Student: What surface does this nanobody cover on its target, a bacterial PepSY-like domain-containing protein? Both chains are numbered sequentially, without an antibody scheme.

Target: MKKLLFLGAISCCLLADTNINPNELPQNIQDFVKTHFTNENIVKAEKDWDSYEIKLSNGTELDFSKSGDIKEIDGKYSPIPDSIMQDVLKLAKENQKNAKLMEIEKEWNGYKLKFNNNYKVYIDNNGTITKTVLDD

Starting binder: QVQLQESGGGLVQAGGSLRLSCAASGSISSIYYMGWYRQAPGKEREFVAAIFRGGNTLYRDSVKGRFTISRDNAKNTVYLQMNSLKPEDTAVYYCAAFRSPLTVGQQYWGQGTQVTVSS

Here is the predicted structure of the unmutated complex.
């Protein structure tokens, strides 16, 4: 006996990104940028249904959840300030102590950090560094 | 709301030992790691030791082998066993709790406990 699946009309869920004034960002996000990116200005801010996206004058892109948690920071060609990492995380990157942080990405089970020496460091939600790999 | 209460500080002779305790209460289920920091007069606060939710630990190089951080989950308490104490270890010791390895998350601090190591 063959089950027929009805493919009904699927409404394309167009997620409209809305440009917003930087002053419309949640205060904790505004404070984070001011604290850690003191020489930069926000040149673009967007609101999505689940996130805020920010572009800085040096090309850095930041993506925050609606609650203000980091989803991603990508410095592009500019290092991310070390001040964004807690002291514990700075110490845990001993093999990359002279390297500059370039990307932070939230994973389902932790965080991925990419450095300008092409190493990636993975730390899980339990605080374990689970992997340190060279990214070619 | 997380509340942290340190205890166990005091005056001790060089070469001696102390055990600090940090009792945590409140909304502690989402704490990523807890740790100990210290601040001597006229100096910046510095990291001493941390314990992650999964039990991994990390130490400042100058205390490795002398200090041990541990946790009792039944009591929601973190300990710092400090052995072979030196006058340079004299400081106010603070317990801290963090919801994230990044600075964007909330952090909580105790009021501090004085440790004085006499020569």
């Amino acid at each position: 006996m063959k089950k027929l699946l009805f493919l009904g009309a699927i409404s394309c869920c167009l997620l409209a990104d809305t440009n917003i004034n930087p002053n419309e960002l949640p205060q904790n996000i505004q404070d984070f940028v001011k604290t850690h990116f003191t020489n930069e200005n926000i040149v673009k801010a967007e609101k999505d249904w689940d996130s805020y996206e920010i572009k800085l004058s040096n090309g850095t892109e930041l993506d925050f959840s609606k609650s203000g948690d980091i989803k991603e920071i990508d410095g592009k060609y500019s290092p991310i300030p070390d001040s964004i990492m807690q002291d514990v995380l700075k110490l845990a990157k001993e093999n990359q102590k002279n390297a500059k942080l370039m990307e932070i990405e939230k994973e389902w089970n932790g965080y991925k950090l990419k450095f300008n020496n092409n190493y990636k460091v993975y730390i899980d939600n339990n605080g374990t560094i689970t992997k340190t790999v060279l990214d070619d | 709301q997380v509340q942290l209460q340190e205890s166990g500080g005091g005056l001790v002779q060089a070469g001696g030992s102390l055990r600090l305790s940090c009792a945590a209460s409140g909304s502690i289920s989402s704490i990523y790691y807890m740790g100990w920091y210290r601040q001597a007069p006229g100096k910046e606060r510095e990291f001493v030791a941390a314990i992650f939710r999964g039990g991994n630990t990390l130490y400042r190089d100058s205390v490795k082998g002398r200090f041990t951080i541990s946790r009792d989950n039944a009591k929601n308490t973190v300990y710092l066993q400090m052995n072979s104490l030196k006058p340079e270890d004299t400081a106010v010791y603070y317990c801290a709790a963090f919801r994230s390895p990044l600075t964007v998350g909330q952090q909580y601090w105790g009021q501090g406990t004085q440790v004085t190591v006499s020569s």

Tutor: It covers hydrophobic side chains, including target I70, V88 and Y111, polar groups around H36 and Q86, and the loop from N125 to T128. Every structure and outcome here is a computed prediction, untested by experiment.

Student: Binder A50 and G54 graze target V88 and N126, respectively, and N56 hydrogen-bonds to target T128. If the binder carried A50P, G54N and N56D, would binding get stronger?

Tutor: No, it is predicted to weaken greatly, with no reliable pose. Proline might distort CDR2, but the three effects are inseparable.

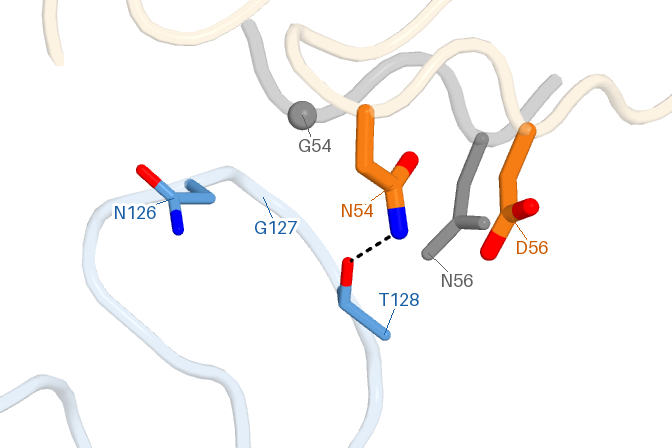
G54N and N56D near target N126 and T128, with old side chains gray, new ones orange and target residues blue. Throughout, dashed lines are the polar contacts of just the one model drawn; only those that persist from model to model count as bonds in the text.

Student: Binder Y33 rests on target V88, and R53 brushes target N125 and N126. Would Y33H and R53S disrupt binding, together with N56T at the bond to target T128?

Tutor: Yes, modelled binding suffers. S53 bonds to both asparagines, but T56 only skims the target, H33 has no steady contact, and binder F47 leaves target V88 and L91. Lost packing may outweigh the new bonds.

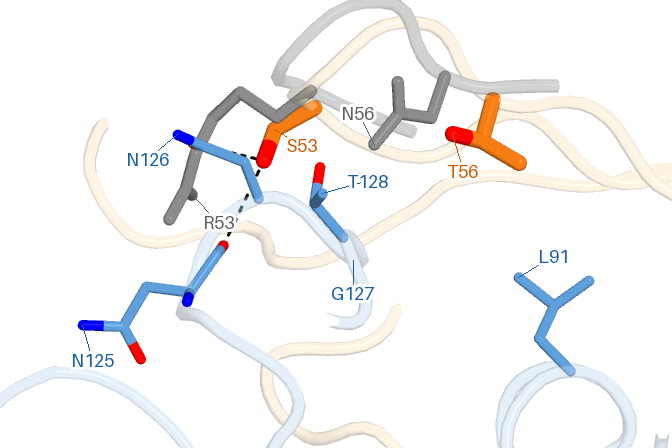
N56T and R53S near target N125, N126 and T128.

Student: Binder Y32, in CDR1, bonds to target D124's backbone and lies against N125 and G127, while G54 grazes target N126. Do Y32L and G54Q raise, lower or preserve binding?

Tutor: They raise predicted binding, making this the parent sequence, on which further trials build. L32 keeps target N125, while binder Q54 packs against target N126 and forms a backbone hydrogen bond. A closer fit to this loop may help, though neither replacement is isolated.

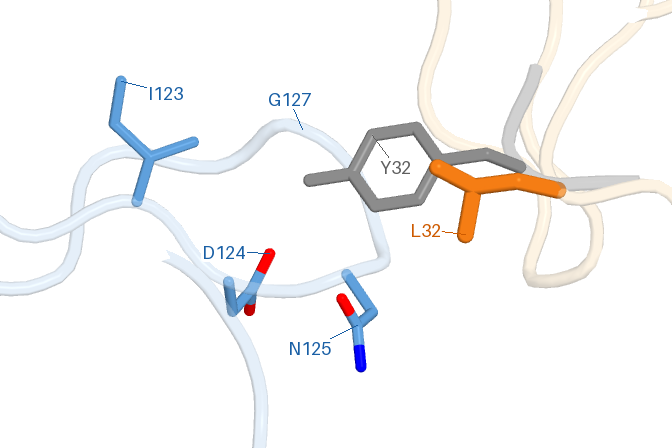
Y32L beside target D124, N125 and G127.

Student: In CDR3, T103 hydrogen-bonds to target H36 and the backbone of S83 and I84. What's the verdict on T103G?

Tutor: Very unfavourable, with much weaker computed binding and no trustworthy pose. Glycine removes the bonding hydroxyl and probably loosens the loop.

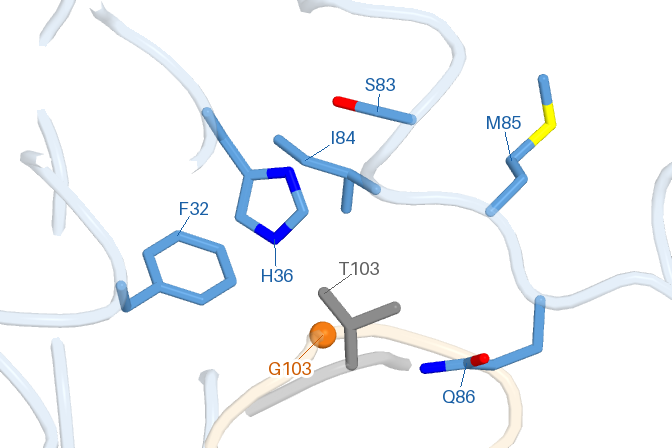
T103G beside target H36, S83 and I84.

Student: Binder L58 touches target V88, F98 leans on target Q86, and S100 skims target Q86 and Y111. Is binding lower or higher after L58T, F98G and S100R?

Tutor: Far lower in the prediction, which finds no dependable pose. Stripping two hydrophobic contacts is a plausible cause, though arginine may contribute.

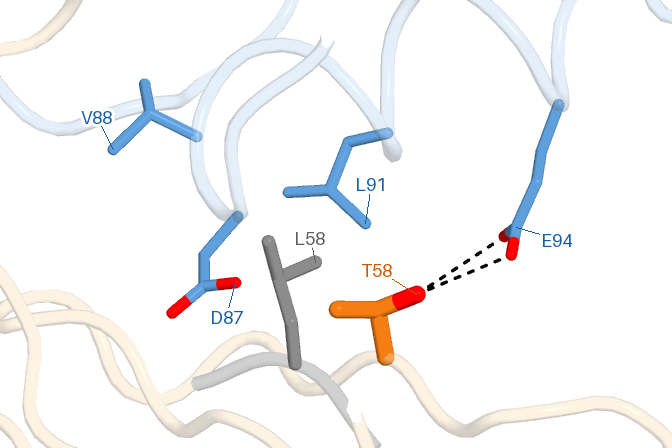
L58T near target V88 and L91.

Student: Binder N56 now lies against target N126 and bonds to its backbone. Would the N56S variant bind weaker than the parent sequence, or stronger?

Tutor: Weaker, the model suggests. Serine keeps the bond but seems too short for the packing, and binder Q54 loses its own bond to target N126.

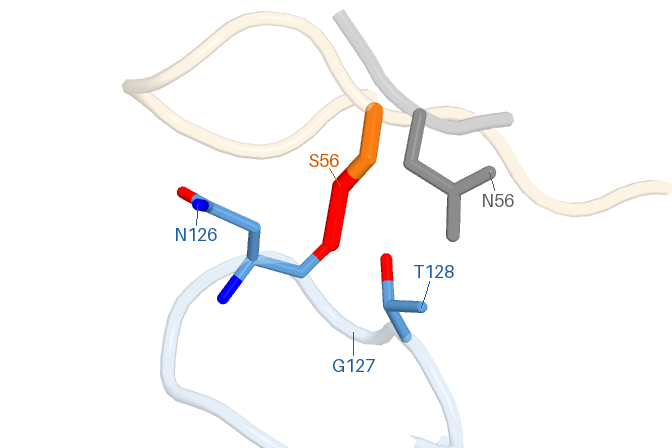
N56S beside target N126 and G127.

Student: Binder F52 covers target V88, N126 and G127. With F52W, would binding get stronger?

Tutor: No, it is expected to weaken. Tryptophan touches the same residues, while elsewhere binder T103 loses packing against target H36 and S100 gains a bond to target Y111. These contacts offer no clear explanation.

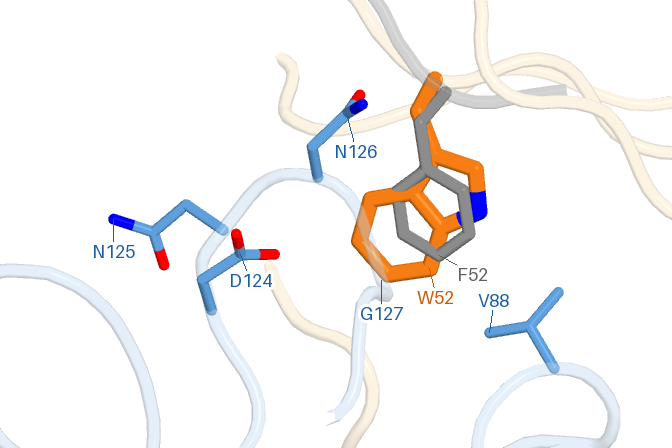
F52W near target V88, N126 and G127.

Student: Binder L32 touches target N125, and F98 touches target Q86. Would L32Y with F98T disrupt binding?

Tutor: Yes, severely in the model, leaving the pose uncertain. The starting binder accommodates Y32, so losing the F98 ring is the likelier cause.

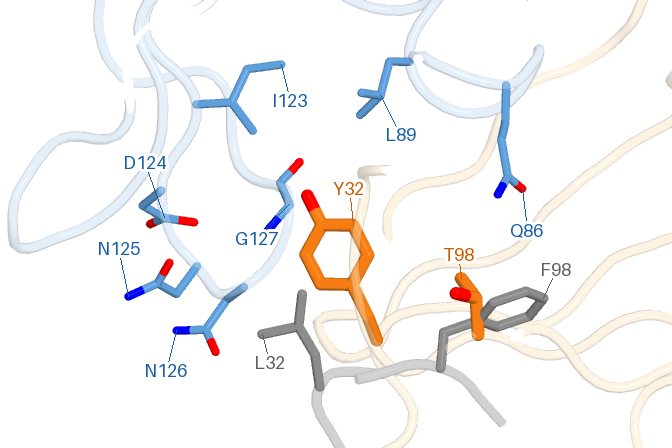
L32Y and F98T with target Q86 and N125.

Student: Binder Y59 grazes target L91. P101 pairs backbones with target Q86 and touches L89 and Y111, while V104 meets target F32, F64 and I70. Do Y59L, P101L and V104Y raise, lower or preserve binding?

Tutor: They raise computed binding, and all three enter the parent sequence. L59 has no steady contact, L101 keeps proline's partners, and Y104 meets target F32, D69 and I70. Leucine may suit the hydrophobic surface at target L89 and Y111, but the contacts single out no cause.

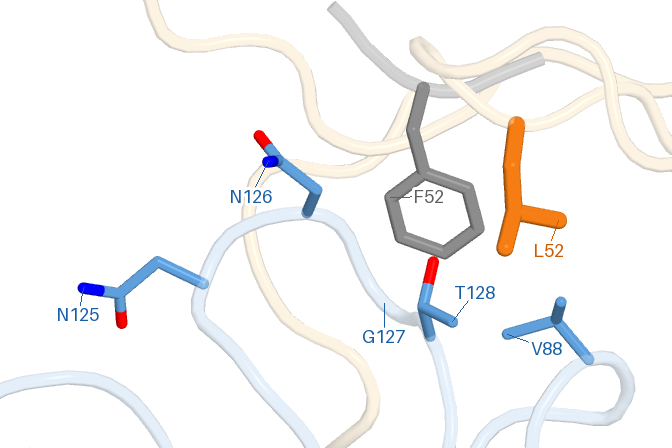
F52L near target V88, N126 and G127.

Student: That combination has a preceding trial to account for, made before those three replacements join the parent sequence. With binder F52 covering target V88, N126 and G127, what's the verdict on F52L?

Tutor: Unfavourable, with weaker predicted binding than that earlier parent sequence. Leucine retains only target G127, and binder Q54 and N56 lose their bonds to target N126. Phenylalanine apparently spans helix and loop better. F52 therefore stays, alongside L59, L101 and Y104.

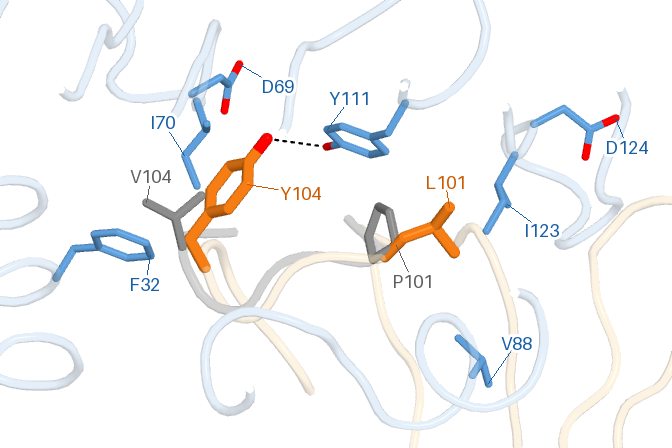
P101L and V104Y with target F32, D69, I70 and Y111.

Student: Binder L32 touches target N125, Q54 bonds to target N126, and L58 meets target V88. Is binding lower or higher after L32Y, Q54N and L58I?

Tutor: Neither; it is predicted to be essentially the same, so the parent sequence stays. Each position keeps its partner, and I58 adds target L91. These sites seem tolerant, unless opposing effects cancel.

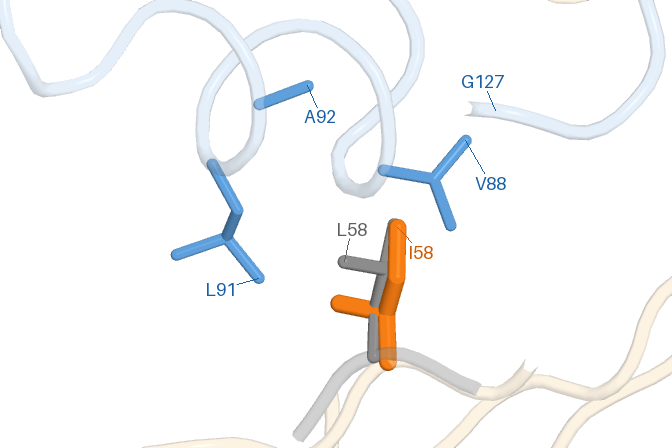
L58I beside target V88 and L91.

Student: Binder Y104 contacts target F32, D69 and I70. Would the Y104V variant bind weaker or stronger?

Tutor: Stronger, by prediction, and it becomes the parent sequence. Valine keeps target F32 and I70, suggesting that a compact hydrophobic group fits better. The earlier gain therefore probably comes from Y59L, P101L or both.

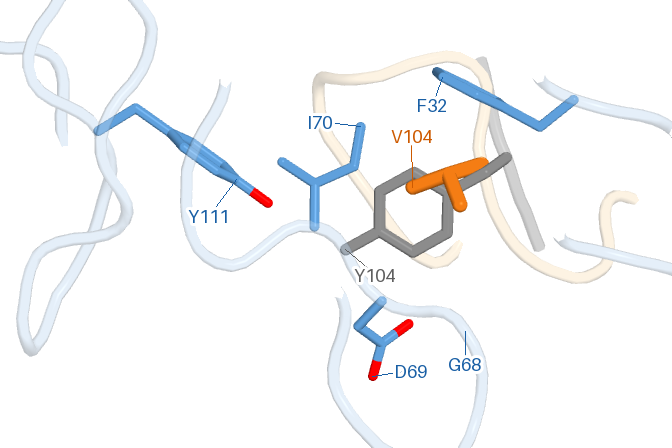
Y104V near target F32, D69 and I70.

Student: Binder T103 still bonds to target H36, S83 and I84. If the binder carried T103Y, would binding strengthen?

Tutor: No, modelled binding weakens. Tyrosine keeps the backbone pairing with target I84 and bonds to H36 through its own backbone, but loses threonine's side-chain bonds. Its hydroxyl presumably sits too far out.

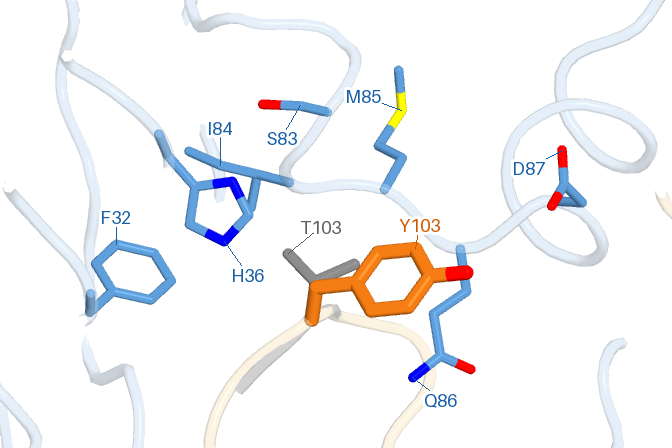
T103Y beside target H36, S83 and I84.

Student: Binder F52 spans target V88 and N125 to G127, N56 bonds to target N126, and F98 rests on target Q86. Would F52D, N56G and F98N disrupt binding?

Tutor: Yes, a large loss is predicted, with no credible pose. Trading two aromatic rings for small polar groups while deleting a side chain probably removes too much packing.

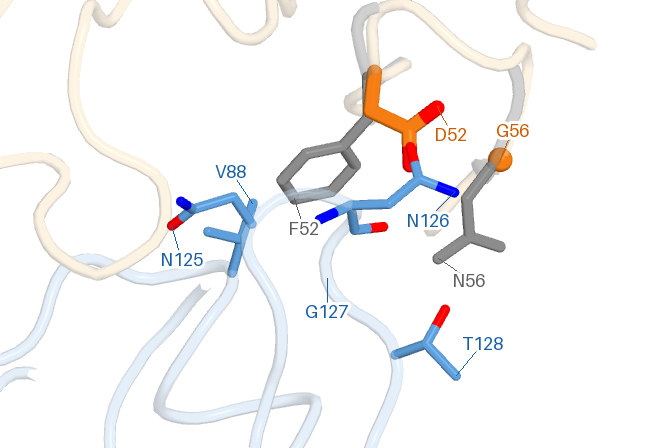
F52D and N56G near target V88 and N126, with the variant laid onto the earlier design's pose.

Student: Binder L102 nestles against target I70, I104 and Y111, beside T103's bonds to target H36, S83 and I84. Consider L102Y with T103H. Do they raise, lower or preserve binding?

Tutor: They lower computed binding sharply. Y102 touches more residues and H103 bonds to target M85 and Q86, but the bonds to target H36 and S83 vanish. That loss, or crowding by two rings, may be responsible.

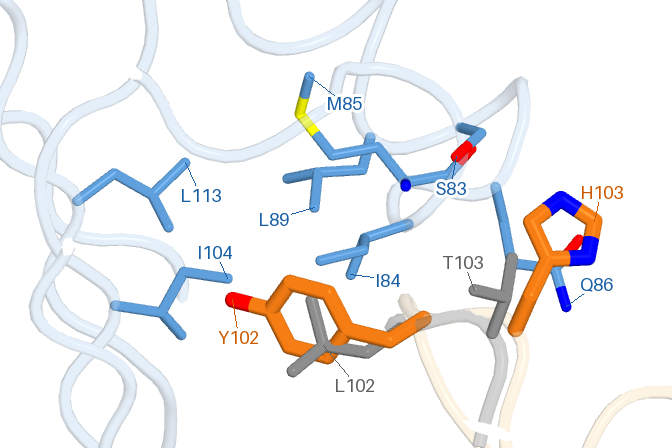
L102Y and T103H with target I84, M85, Q86 and I104.

Student: Binder F52 bridges target V88 and the loop, where Q54 bonds to target N126. What's the verdict on F52R with Q54Y?

Tutor: Very unfavourable, with far weaker predicted binding and no settled pose. A charge probably suits target V88 poorly, although Q54Y could share the blame.

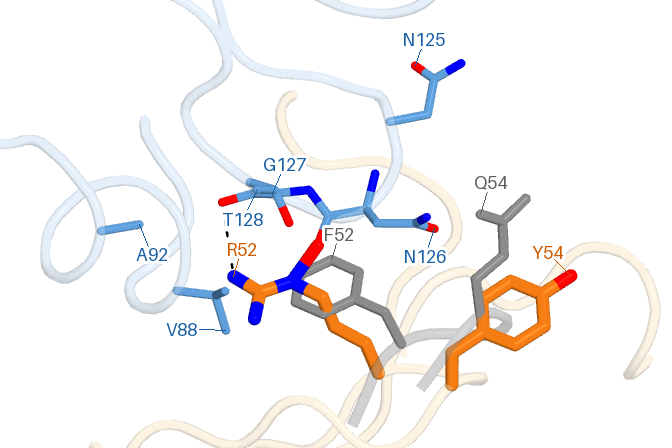
F52R and Q54Y near target V88 and N126.

Student: Binder L32 meets target N125, Q54 bonds to target N126, and T103 to target H36, S83 and I84. Is binding lower or higher after L32A, Q54N and T103G?

Tutor: Much lower in the model. A32 loses steady contact, N54 holds target N126, and G103 keeps only backbone pairing with target I84. Given its earlier effect alone, T103G is the main suspect.

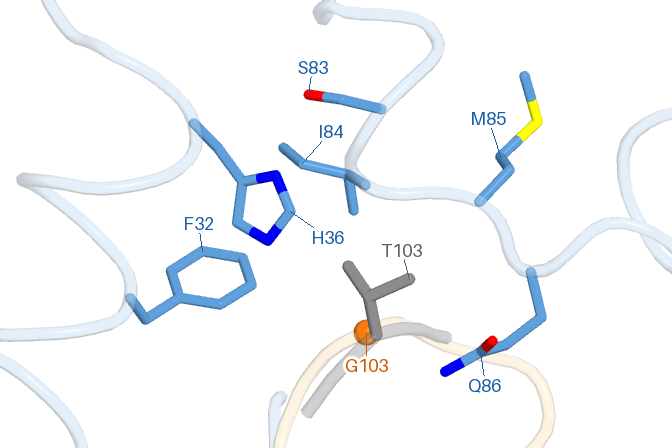
T103G near target H36, S83 and I84.

Student: Binder Q107 hydrogen-bonds to target Q86. Would the Q107D variant bind weaker than the parent sequence, or stronger?

Tutor: Stronger is the prediction, and the replacement is kept. Aspartate bonds to the same partner, so the contacts alone don't explain the gain; its carboxylate may be a better acceptor for that amide.

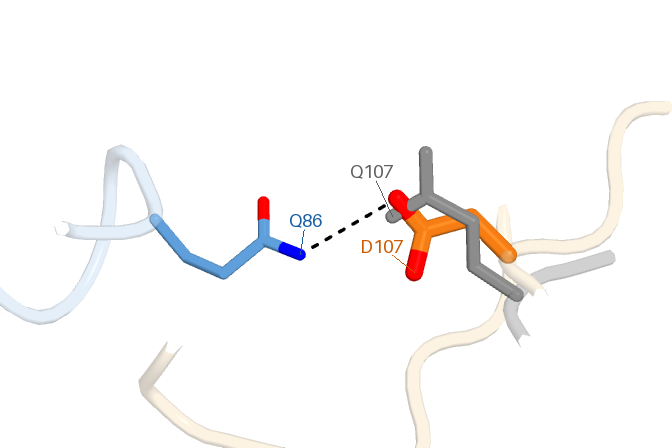
Q107D beside target Q86.

Student: Which design is best overall?

Tutor: The one carrying Y32L, G54Q, Y59L, P101L and Q107D, predicted to bind far better than the start, with a confidently modelled interface: QVQLQESGGGLVQAGGSLRLSCAASGSISSILYMGWYRQAPGKEREFVAAIFRQGNTLLRDSVKGRFTISRDNAKNTVYLQMNSLKPEDTAVYYCAAFRSLLTVGQDYWGQGTQVTVSS

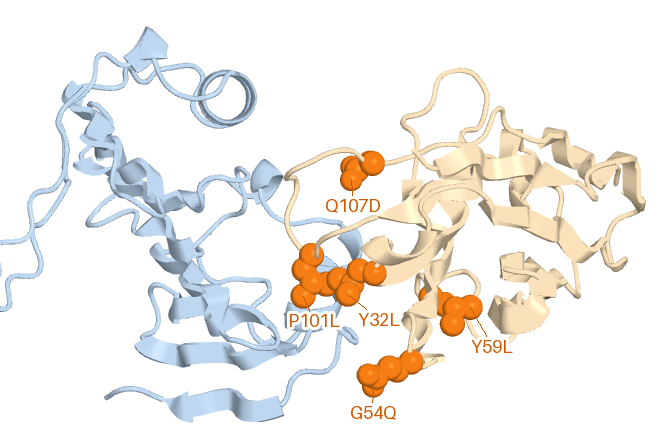
The final complex, with the target pale blue, the binder pale orange and side chains differing from the start as orange spheres.

Student: What does this target want from a binder?

Tutor: The predictions favor a CDR3 with threonine at 103, bonding to target H36 and the S83 and I84 backbone. Around it, aliphatic L101, L102 and V104 cover target F32, I70, L89, I104 and Y111, while binder F98 and D107 engage target Q86. In CDR2, they favor phenylalanine at 52 across target V88 and the loop, and asparagine at 56 against target N126. Binder Y33 and an aliphatic residue at 58 add packing on target V88.

They disfavor resizing F52, shortening N56, and swapping T103 for glycine or a ring, and they prefer valine to tyrosine at binder position 104. Combined replacements also caution against a charge at 52 or losing the ring at 98.